How can a small helical protein grip a surface where greasy side chains lie among charged groups, amides and exposed backbone? It has to cover the former while leaving the latter with hydrogen-bond partners or access to water. That is the problem posed by this site on a bacterial SnoaL-like domain-containing protein. All structures here are computed, and every effect comes from a model's assessment of the interface, not from measurement.

Target: MTENKQTIQNYIDGFIASDHHKILSCLTDDVTWDIPGMFSISGKEAFDKEIENDNFEGSPTIQIIRMVEENDIVIAEGAVQGKMKNGGLLDALFCDVFHMRGGKIKHLTSYLMNK

Starting binder, 67 residues: QKKKPETPADREEHRRQIRNMIRNLSAQNNLTDAQRQRLYDEFGDSEDSLLAVLLLMMVFTPELLAQ

The two are predicted to dock like this:
């Protein structure tokens, strides 16, 4: 597994564990995160606010279906499941496009879709 | 790192971002005005993170469309 793919694996593991330090260690200081049409955020402080999620009952489950890498770009296709505290069941697919710099995430674009 | 108290301006910006997400999600799913109002009623004043609100709306929207 390449350094960049290992960084993405660590990042995903951080979300599963709700491990703020692990997630933030995968990011550049000037990271950006864009979910097109929904929100865009910049910087580790803003990113940290988004990993604080009390709306799951227990922990979500996340599977990486595949990761492909070309140069500085890693694309991870995966799935997430979780019971939300409002009683709903999250069952979604994601496609995350990571632009890497120095083994860390510089820019993330996320596409999420209900199964 | 220690979480700082949220200011009134931060809360207002958060609400604006949620309202923008509701508008865009409503347009993407061709929701009626009544369906969009249900999203505002349920999520418009939420203090949850933007990602959390998005995920909750993704769970809520199929139920809304089934009505």
């Amino acid at each position: 597994m390449t350094e960049n793919k290992q960084t993405i694996q660590n990042y995903i593991d951080g979300f599963i564990a709700s491990d703020h330090h692990k997630i933030l260690s995968c990011l550049t200081d000037d990271v950006t995160w864009d979910i097109p049409g929904m929100f865009s955020i910049s910087g580790k402080e803003a990113f940290d606010k988004e990993i604080e999620n009390d709306n799951f009952e227990g922990s979500p489950t996340i599977q990486i279906i595949r990761m492909v890498e070309e140069n500085d770009i890693v694309i991870a296709e995966g799935a997430v499941q979780g019971k939300m505290k409002n009683g709903g069941l999250l069952d979604a697919l994601f496609c995350d496009v990571f632009h890497m710099r120095g083994g860390k995430i510089k820019h993330l674009t996320s596409y999420l879709m209900n199964k | 790192q220690k979480k700082k108290p949220e200011t009134p301006a931060d809360r207002e910006e958060h609400r604006r971002q949620i309202r923008n997400m509701i508008r865009n999600l409503s347009a993407q799913n061709n929701l009626t005005d009544a369906q969009r109002q249900r999203l505002y009623d349920e999520f418009g004043d939420s203090e949850d993170s933007l990602l959390a609100v998005l995920l909750l709306m993704m769970v809520f929207t199929p139920e809304l469309l089934a009505q």

The binder meets the site through helix 1, helix 3 and the loop leading into helix 3. Each mutant is made from, and compared with, the working design, meaning the best so far. Mutations always refer to the binder, and target residues are identified as such.

Q1 lies in a loop with no lasting hold on the target, while L56 in helix 3 rests against target N55, M84 and N86. How do Q1S and L56E together alter predicted recognition?

Prediction: Recognition improves, and both mutations are kept. E56 hydrogen-bonds to target N55 and still meets M84, and binder L25 gains contact with target M38. S1 stays unengaged, so the likelier cause is a polar side chain replacing leucine beside the target's amides, though the pair is not separated.

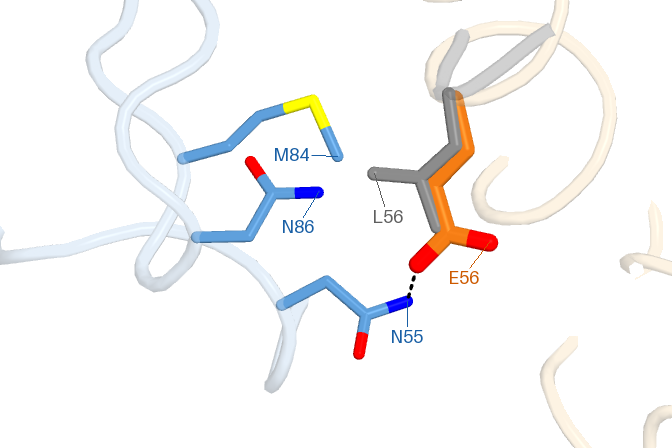
L56E beside target N55, M84 and N86, with the old side chain gray, the new one orange and target residues blue. These views use one predicted model apiece and draw its polar contacts as dashes; the text goes by what most predictions agree on, which may be fewer bonds.

Q17 in helix 1 grazes target M38 and S40. How does Q17R affect the computed thermodynamic favourability of binding?

Prediction: It falls sharply, and the model finds no reliable binding arrangement. Arginine's length or charge may be hard to accommodate, but such light original contacts do not explain so large a loss.

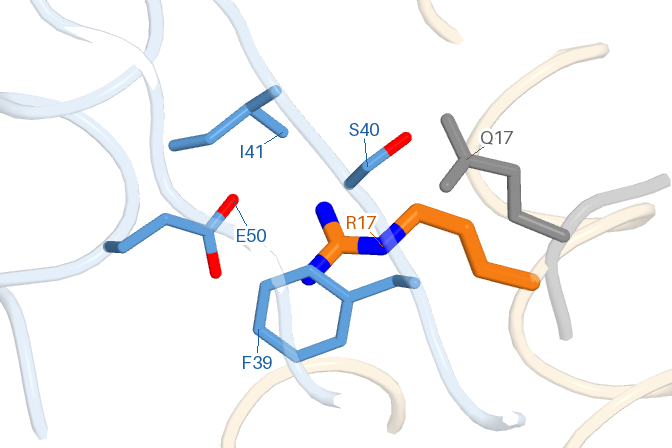
Q17R laid onto the earlier design's pose, near target F39, S40, I41 and E50.

E56 hydrogen-bonds to target N55 and lies against M84. Where should E56Q rank against the working design in predicted binding?

Prediction: About level, so E56 stays. Glutamine keeps the M84 contact, but both position 56 and binder D48 lose their hydrogen bonds to target N55. Apparently neither those bonds nor the negative charge is essential.

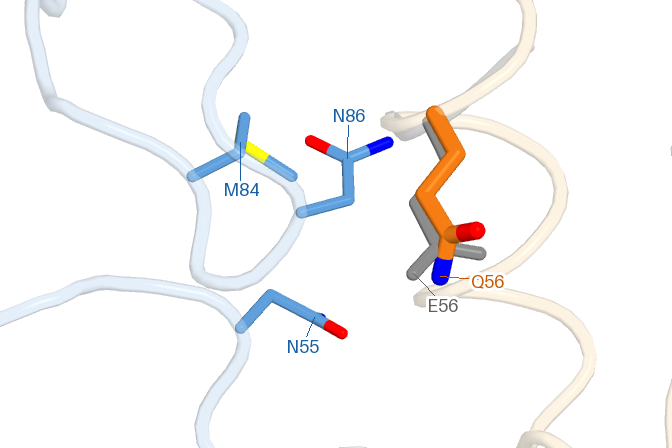
E56Q with target N55, M84 and N86.

Loop residue D48 hydrogen-bonds to target N55. L50 in helix 3 covers target F39 and bonds through its backbone to target E50. What do D48S and L50R do to modelled recognition?

Prediction: It worsens greatly, leaving no trustworthy complex. Since D48's bond seems dispensable, suspicion falls on replacing the leucine over an aromatic ring with a charged group, though either mutation could contribute.

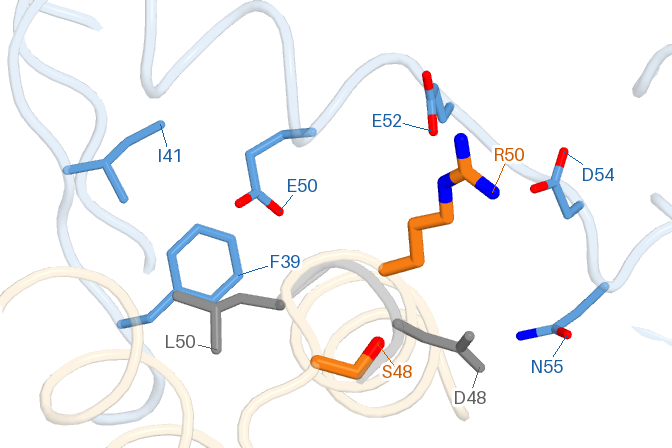
L50R and D48S laid onto the earlier pose, near target F39, I41, E50 and N55.

N24 in helix 1 sits against target G37 and hydrogen-bonds to its backbone, while loop residue S49 touches target E50. Is binding predicted to be more or less favourable with N24H and S49A?

Prediction: Much less, with no dependable placement of the binder. Histidine may fit poorly against the target's backbone, and alanine removes a hydroxyl near a carboxylate. Their effects cannot be told apart.

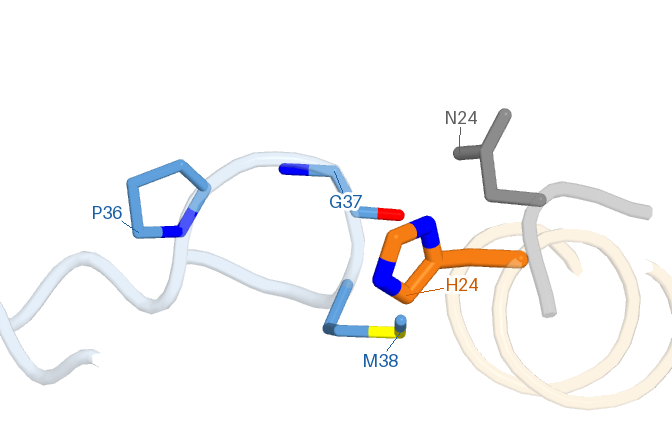
N24H laid onto the earlier pose, beside target P36, G37 and M38.

E56 meets target N55 and M84, and E63, further along helix 3, just reaches target G88. How should a mutant with E56R and E63Y rank in modelled binding?

Prediction: Roughly alongside the working design, which is retained. R56 only skims target M84 and N86, Y63 finds no regular partner, and D48's bond disappears. Both positions seem peripheral enough to accept quite different chemistry.

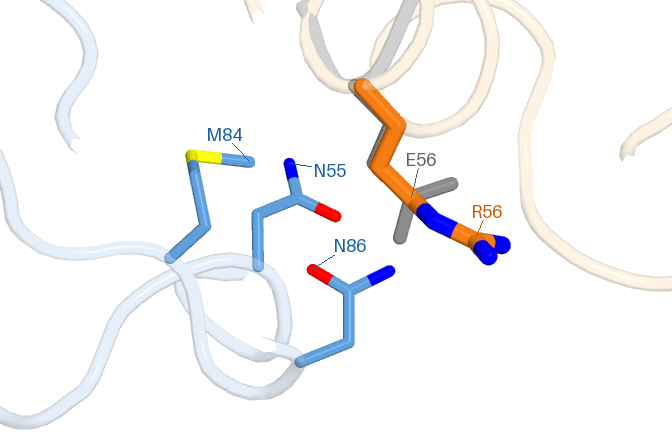
E56R with target N55, M84 and N86.

S1 makes no persistent contact, whereas S49 adjoins target E50. How does computed recognition respond to S1H and S49R?

Prediction: It deteriorates severely, and no convincing complex forms. S49R is the likelier cause, given its place at the interface. Arginine might seem a natural partner for glutamate, but this loop position may need a small polar residue.

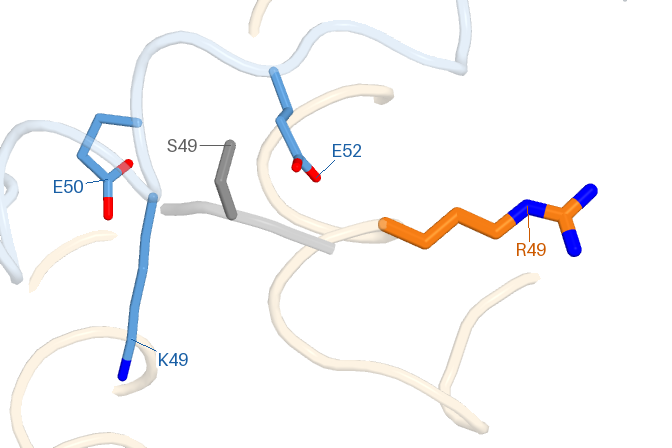
S49R laid onto the earlier pose, near target K49, E50 and E52.

L51 in helix 3 nestles against target W33 and F39, with its backbone bonded to target E50, and D48 bonds to target N55. What happens to the predicted favourability of binding with D48S and L51Y?

Prediction: It drops steeply, and the binder's position becomes uncertain. Tyrosine may be too large for the space beside these rings. However, D48S has now appeared in two heavy losses and could share the blame.

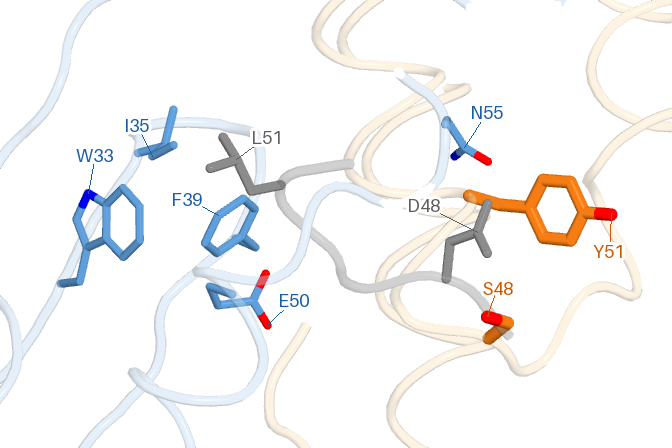
L51Y and D48S laid onto the earlier pose, with target W33, I35, F39, E50 and N55.

L50 lays its side chain on target F39 and offers its backbone to target E50. Where does L50N alone rank in predicted binding?

Prediction: Far below the working design, without a credible docking arrangement. Asparagine is near leucine's size and could make the same backbone bond, so the loss probably reflects the missing hydrophobic cover for F39. The result with L50R fits that reading.

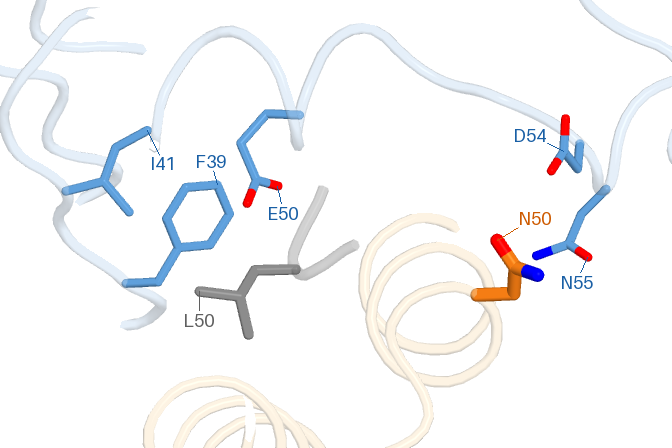
L50N laid onto the earlier pose, near target F39, I41 and E50.

L55 in helix 3 contacts target F56 and L90, and its neighbour E56 contacts target N55 and M84. How do L55F and E56A change modelled recognition?

Prediction: It is essentially unchanged, and neither is adopted. F55 keeps leucine's partners and adds target L112. A56 makes only faint contact and D48's bond is lost, while binder A52 meets target N55. Position 55 seems to have room for a larger hydrophobe, although a gain there could be masking a loss at 56.

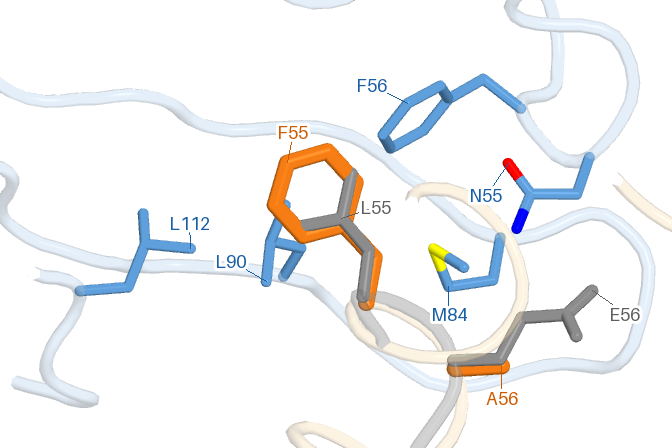
L55F and E56A with target N55, F56, M84, L90 and L112.

K4 and E6 belong to the N-terminal loop, and neither holds on to the target. How do K4P and E6L affect the computed favourability of binding?

Prediction: It is practically unaffected, so the working design stands. P4 remains unengaged, L6 brushes target K49, and E56 loses touch with target M84. This loop probably contributes little to the interface.

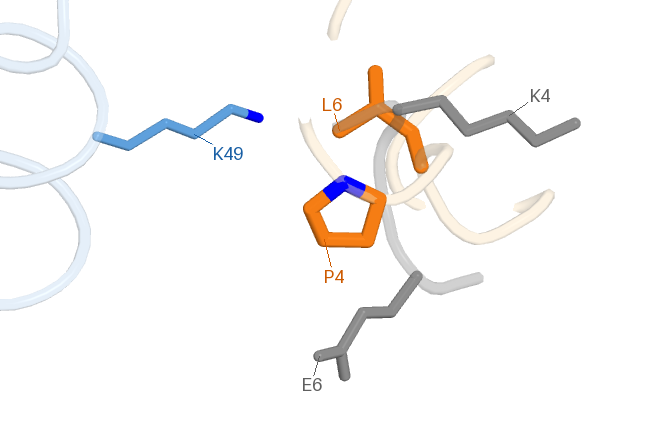
K4P and E6L near target K49, with the old binder laid onto the new pose.

L51 sits against target W33 and F39 and makes a backbone bond to target E50. How should L51I rank in predicted binding?

Prediction: About equal, and leucine is retained. Isoleucine preserves these interactions and also leans on target E50, while D48's bond is lost. Set beside the tyrosine mutant, this suggests that aliphatic character and size matter more than exact branching.

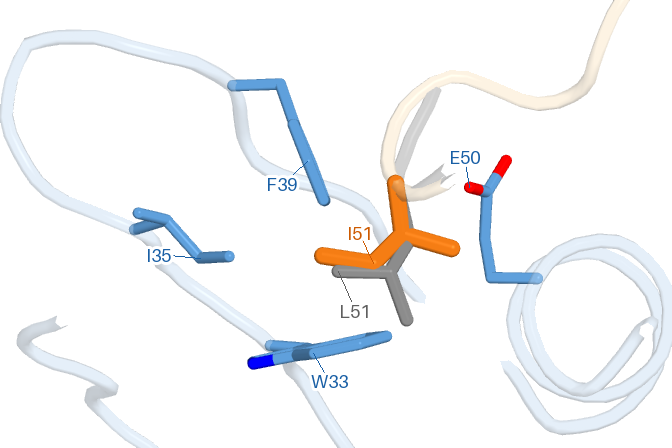
L51I with target W33, I35, F39 and E50.

In helix 3, L54 touches target I35 and M38, and V59 lies against target M84, G88, L89 and L90. How do L54A and V59E alter predicted recognition?

Prediction: It becomes far worse. A54 contacts target M38 and F39 but not I35, and E59 leaves valine's patch and merely grazes target N114. Binder N24, L25 and E56 also lose interactions. New contacts, including a salt bridge from binder K4 to target E45, do not compensate. Both mutations remove nonpolar surface, a plausible cause, but neither is isolated.

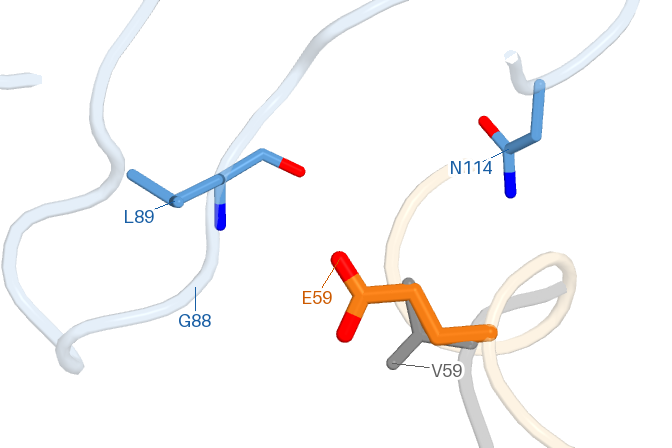
V59E with target G88, L89 and N114, the old binder laid onto the new pose.

E56 has a hydrogen bond to target N55 and a contact with M84. How does E56R by itself affect the modelled favourability of binding?

Prediction: It hardly moves, and E56 remains. Arginine lightly touches target N55, M84 and N86, while binder L25, D48 and V59 each give up an interaction. With glutamine, alanine and arginine all tolerated, the first mutant's gain may owe more to removing leucine than to adding glutamate.

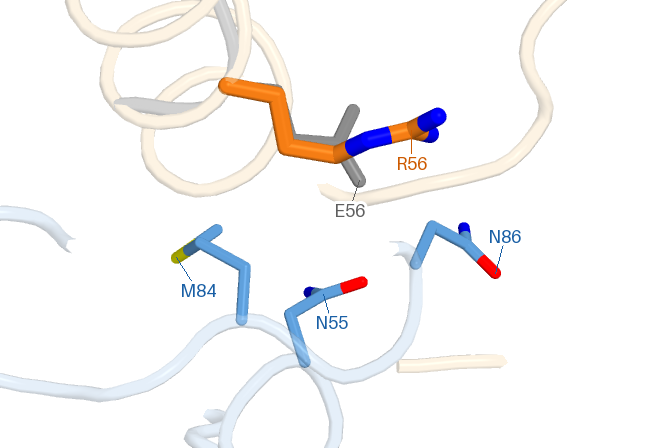
E56R as a single mutation, with target N55, M84 and N86.

K2 in the N-terminal loop has no stable partner, and S49 lies against target E50. Where do K2L and S49Y place the binder in predicted binding?

Prediction: Far beneath the working design, with no well-defined complex. Alanine, arginine and tyrosine at 49 have all accompanied large losses, each alongside another mutation. Serine's small size and hydroxyl may both matter, perhaps in shaping the entry to helix 3.

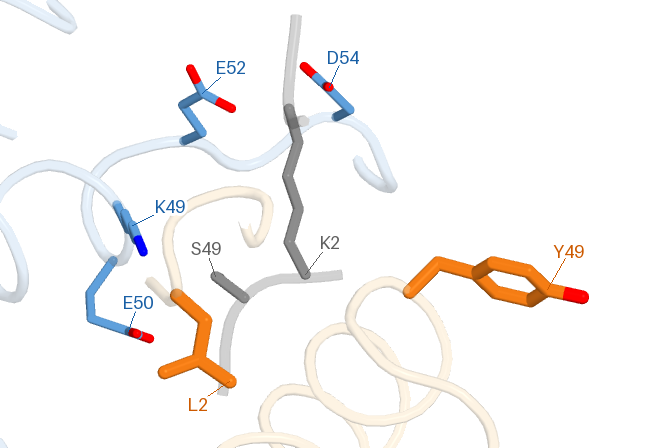
S49Y and K2L laid onto the earlier pose, near target K49, E50, E52 and D54.

N24 touches target G37 and hydrogen-bonds to its backbone. What does N24T do to computed recognition?

Prediction: Recognition improves, and T24 joins the working design. Threonine keeps the bond and adds contact with target M38, while binder N20 gains a bond to the G37 backbone. A compact side chain bearing both a hydroxyl and a methyl seems to suit this junction of backbone and methionine, where histidine may have been too bulky.

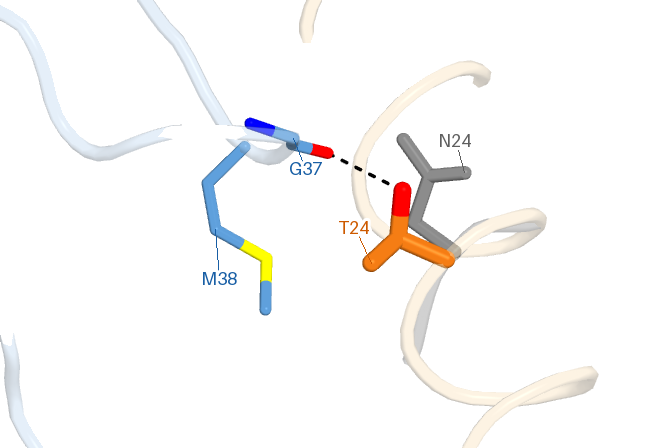
N24T beside target G37 and M38.

Loop residue T32 has no sustained target contact, and P62 in helix 3 only brushes target N114. How do T32S and P62K affect the predicted favourability of binding?

Prediction: It goes up, and both are carried forward. K62 lies along target N114 and hydrogen-bonds to the backbone of target K115, while S32 stays unengaged. Lysine offers reach and a hydrogen-bond donor that proline lacks, and may also steady the helix. It is the probable source of the gain, though not tested alone.

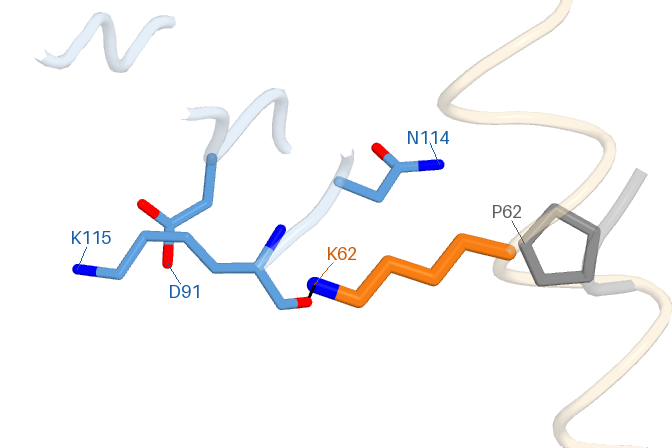
P62K with target D91, N114 and K115.

Q28 in helix 1 skims target M38, and L55 rests on target F56 and L90. How should a mutant with Q28W and L55V rank in modelled binding?

Prediction: Far below the working design. The binder shifts, neither new residue keeps a target contact, and binder S49, L51 and M58 lose interactions. Valine may be too short for a patch that leucine and phenylalanine both reach, and it favours helices less. Tryptophan's bulk could also be responsible.

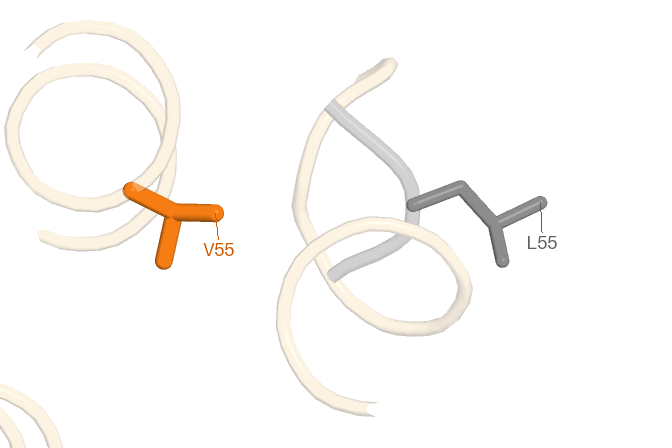
L55V with the old binder laid onto the new pose and no target residue close enough to draw.

N20 in helix 1 lightly touches target G37 and M38, and L54 lies against target I35 and M38. How do N20F and L54F alter predicted recognition?

Prediction: It worsens, and neither is kept. F20 settles on target G37 and F54 adds target L112 to leucine's partners, but binder Q17 loses its contact with target F39 and its bond to the S40 backbone. One or both rings may push helix 1 out of place, so added contact need not mean a better fit.

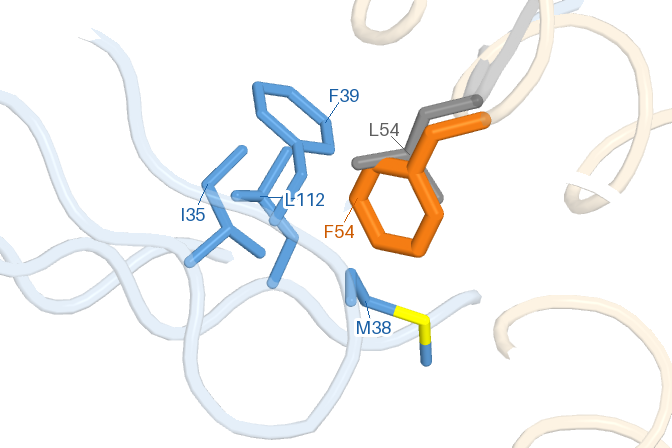
L54F with target I35, M38, F39 and L112.

The best design overall carries Q1S, N24T, T32S, L56E and P62K. It is predicted to bind far better than the start, with a confidently modelled interface.

Final binder: SKKKPETPADREEHRRQIRNMIRTLSAQNNLSDAQRQRLYDEFGDSEDSLLAVLLEMMVFTKELLAQ

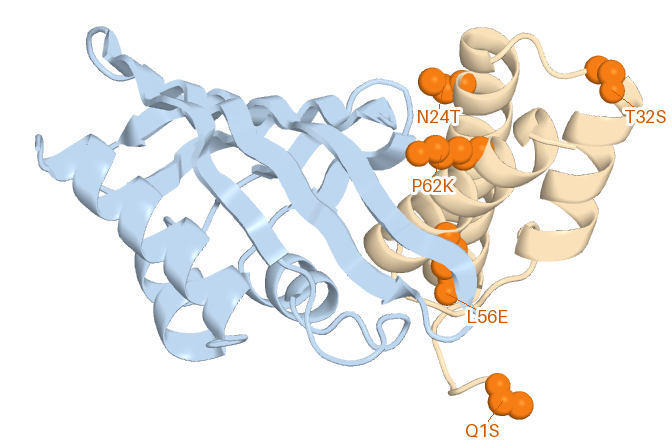
The final complex, with the target pale blue, the binder pale orange and side chains that differ from the start as orange spheres.

What does this target want from a binder? The predictions favour a hydrophobic face on helix 3. Leucine at 50 covers target F39, leucine or isoleucine at 51 meets target W33 and F39, and leucine at 54 meets target I35 and M38. Leucine or phenylalanine at 55 reaches target F56 and L90, and valine at 59 fits beside target M84 and L90. M58, never varied, contacts target L112 to N114, while M21 and L25, also unvaried, cover target M38 from helix 1.

Around that face, the predictions favour polar groups that meet the target's backbone: glutamine at 17 for target S40, threonine at 24 for target G37 and lysine at 62 for target K115. Serine at 49 and the backbone at 50 and 51 engage target E50. Position 56 accepts several polar or small residues.

The predictions argue most directly against asparagine at 50 and arginine at 17. Paired mutations also caution against replacing D48 or S49, shrinking 54 or 55, placing charge at 50 or 59, and putting rings at 20, 24, 28, 51 or 54.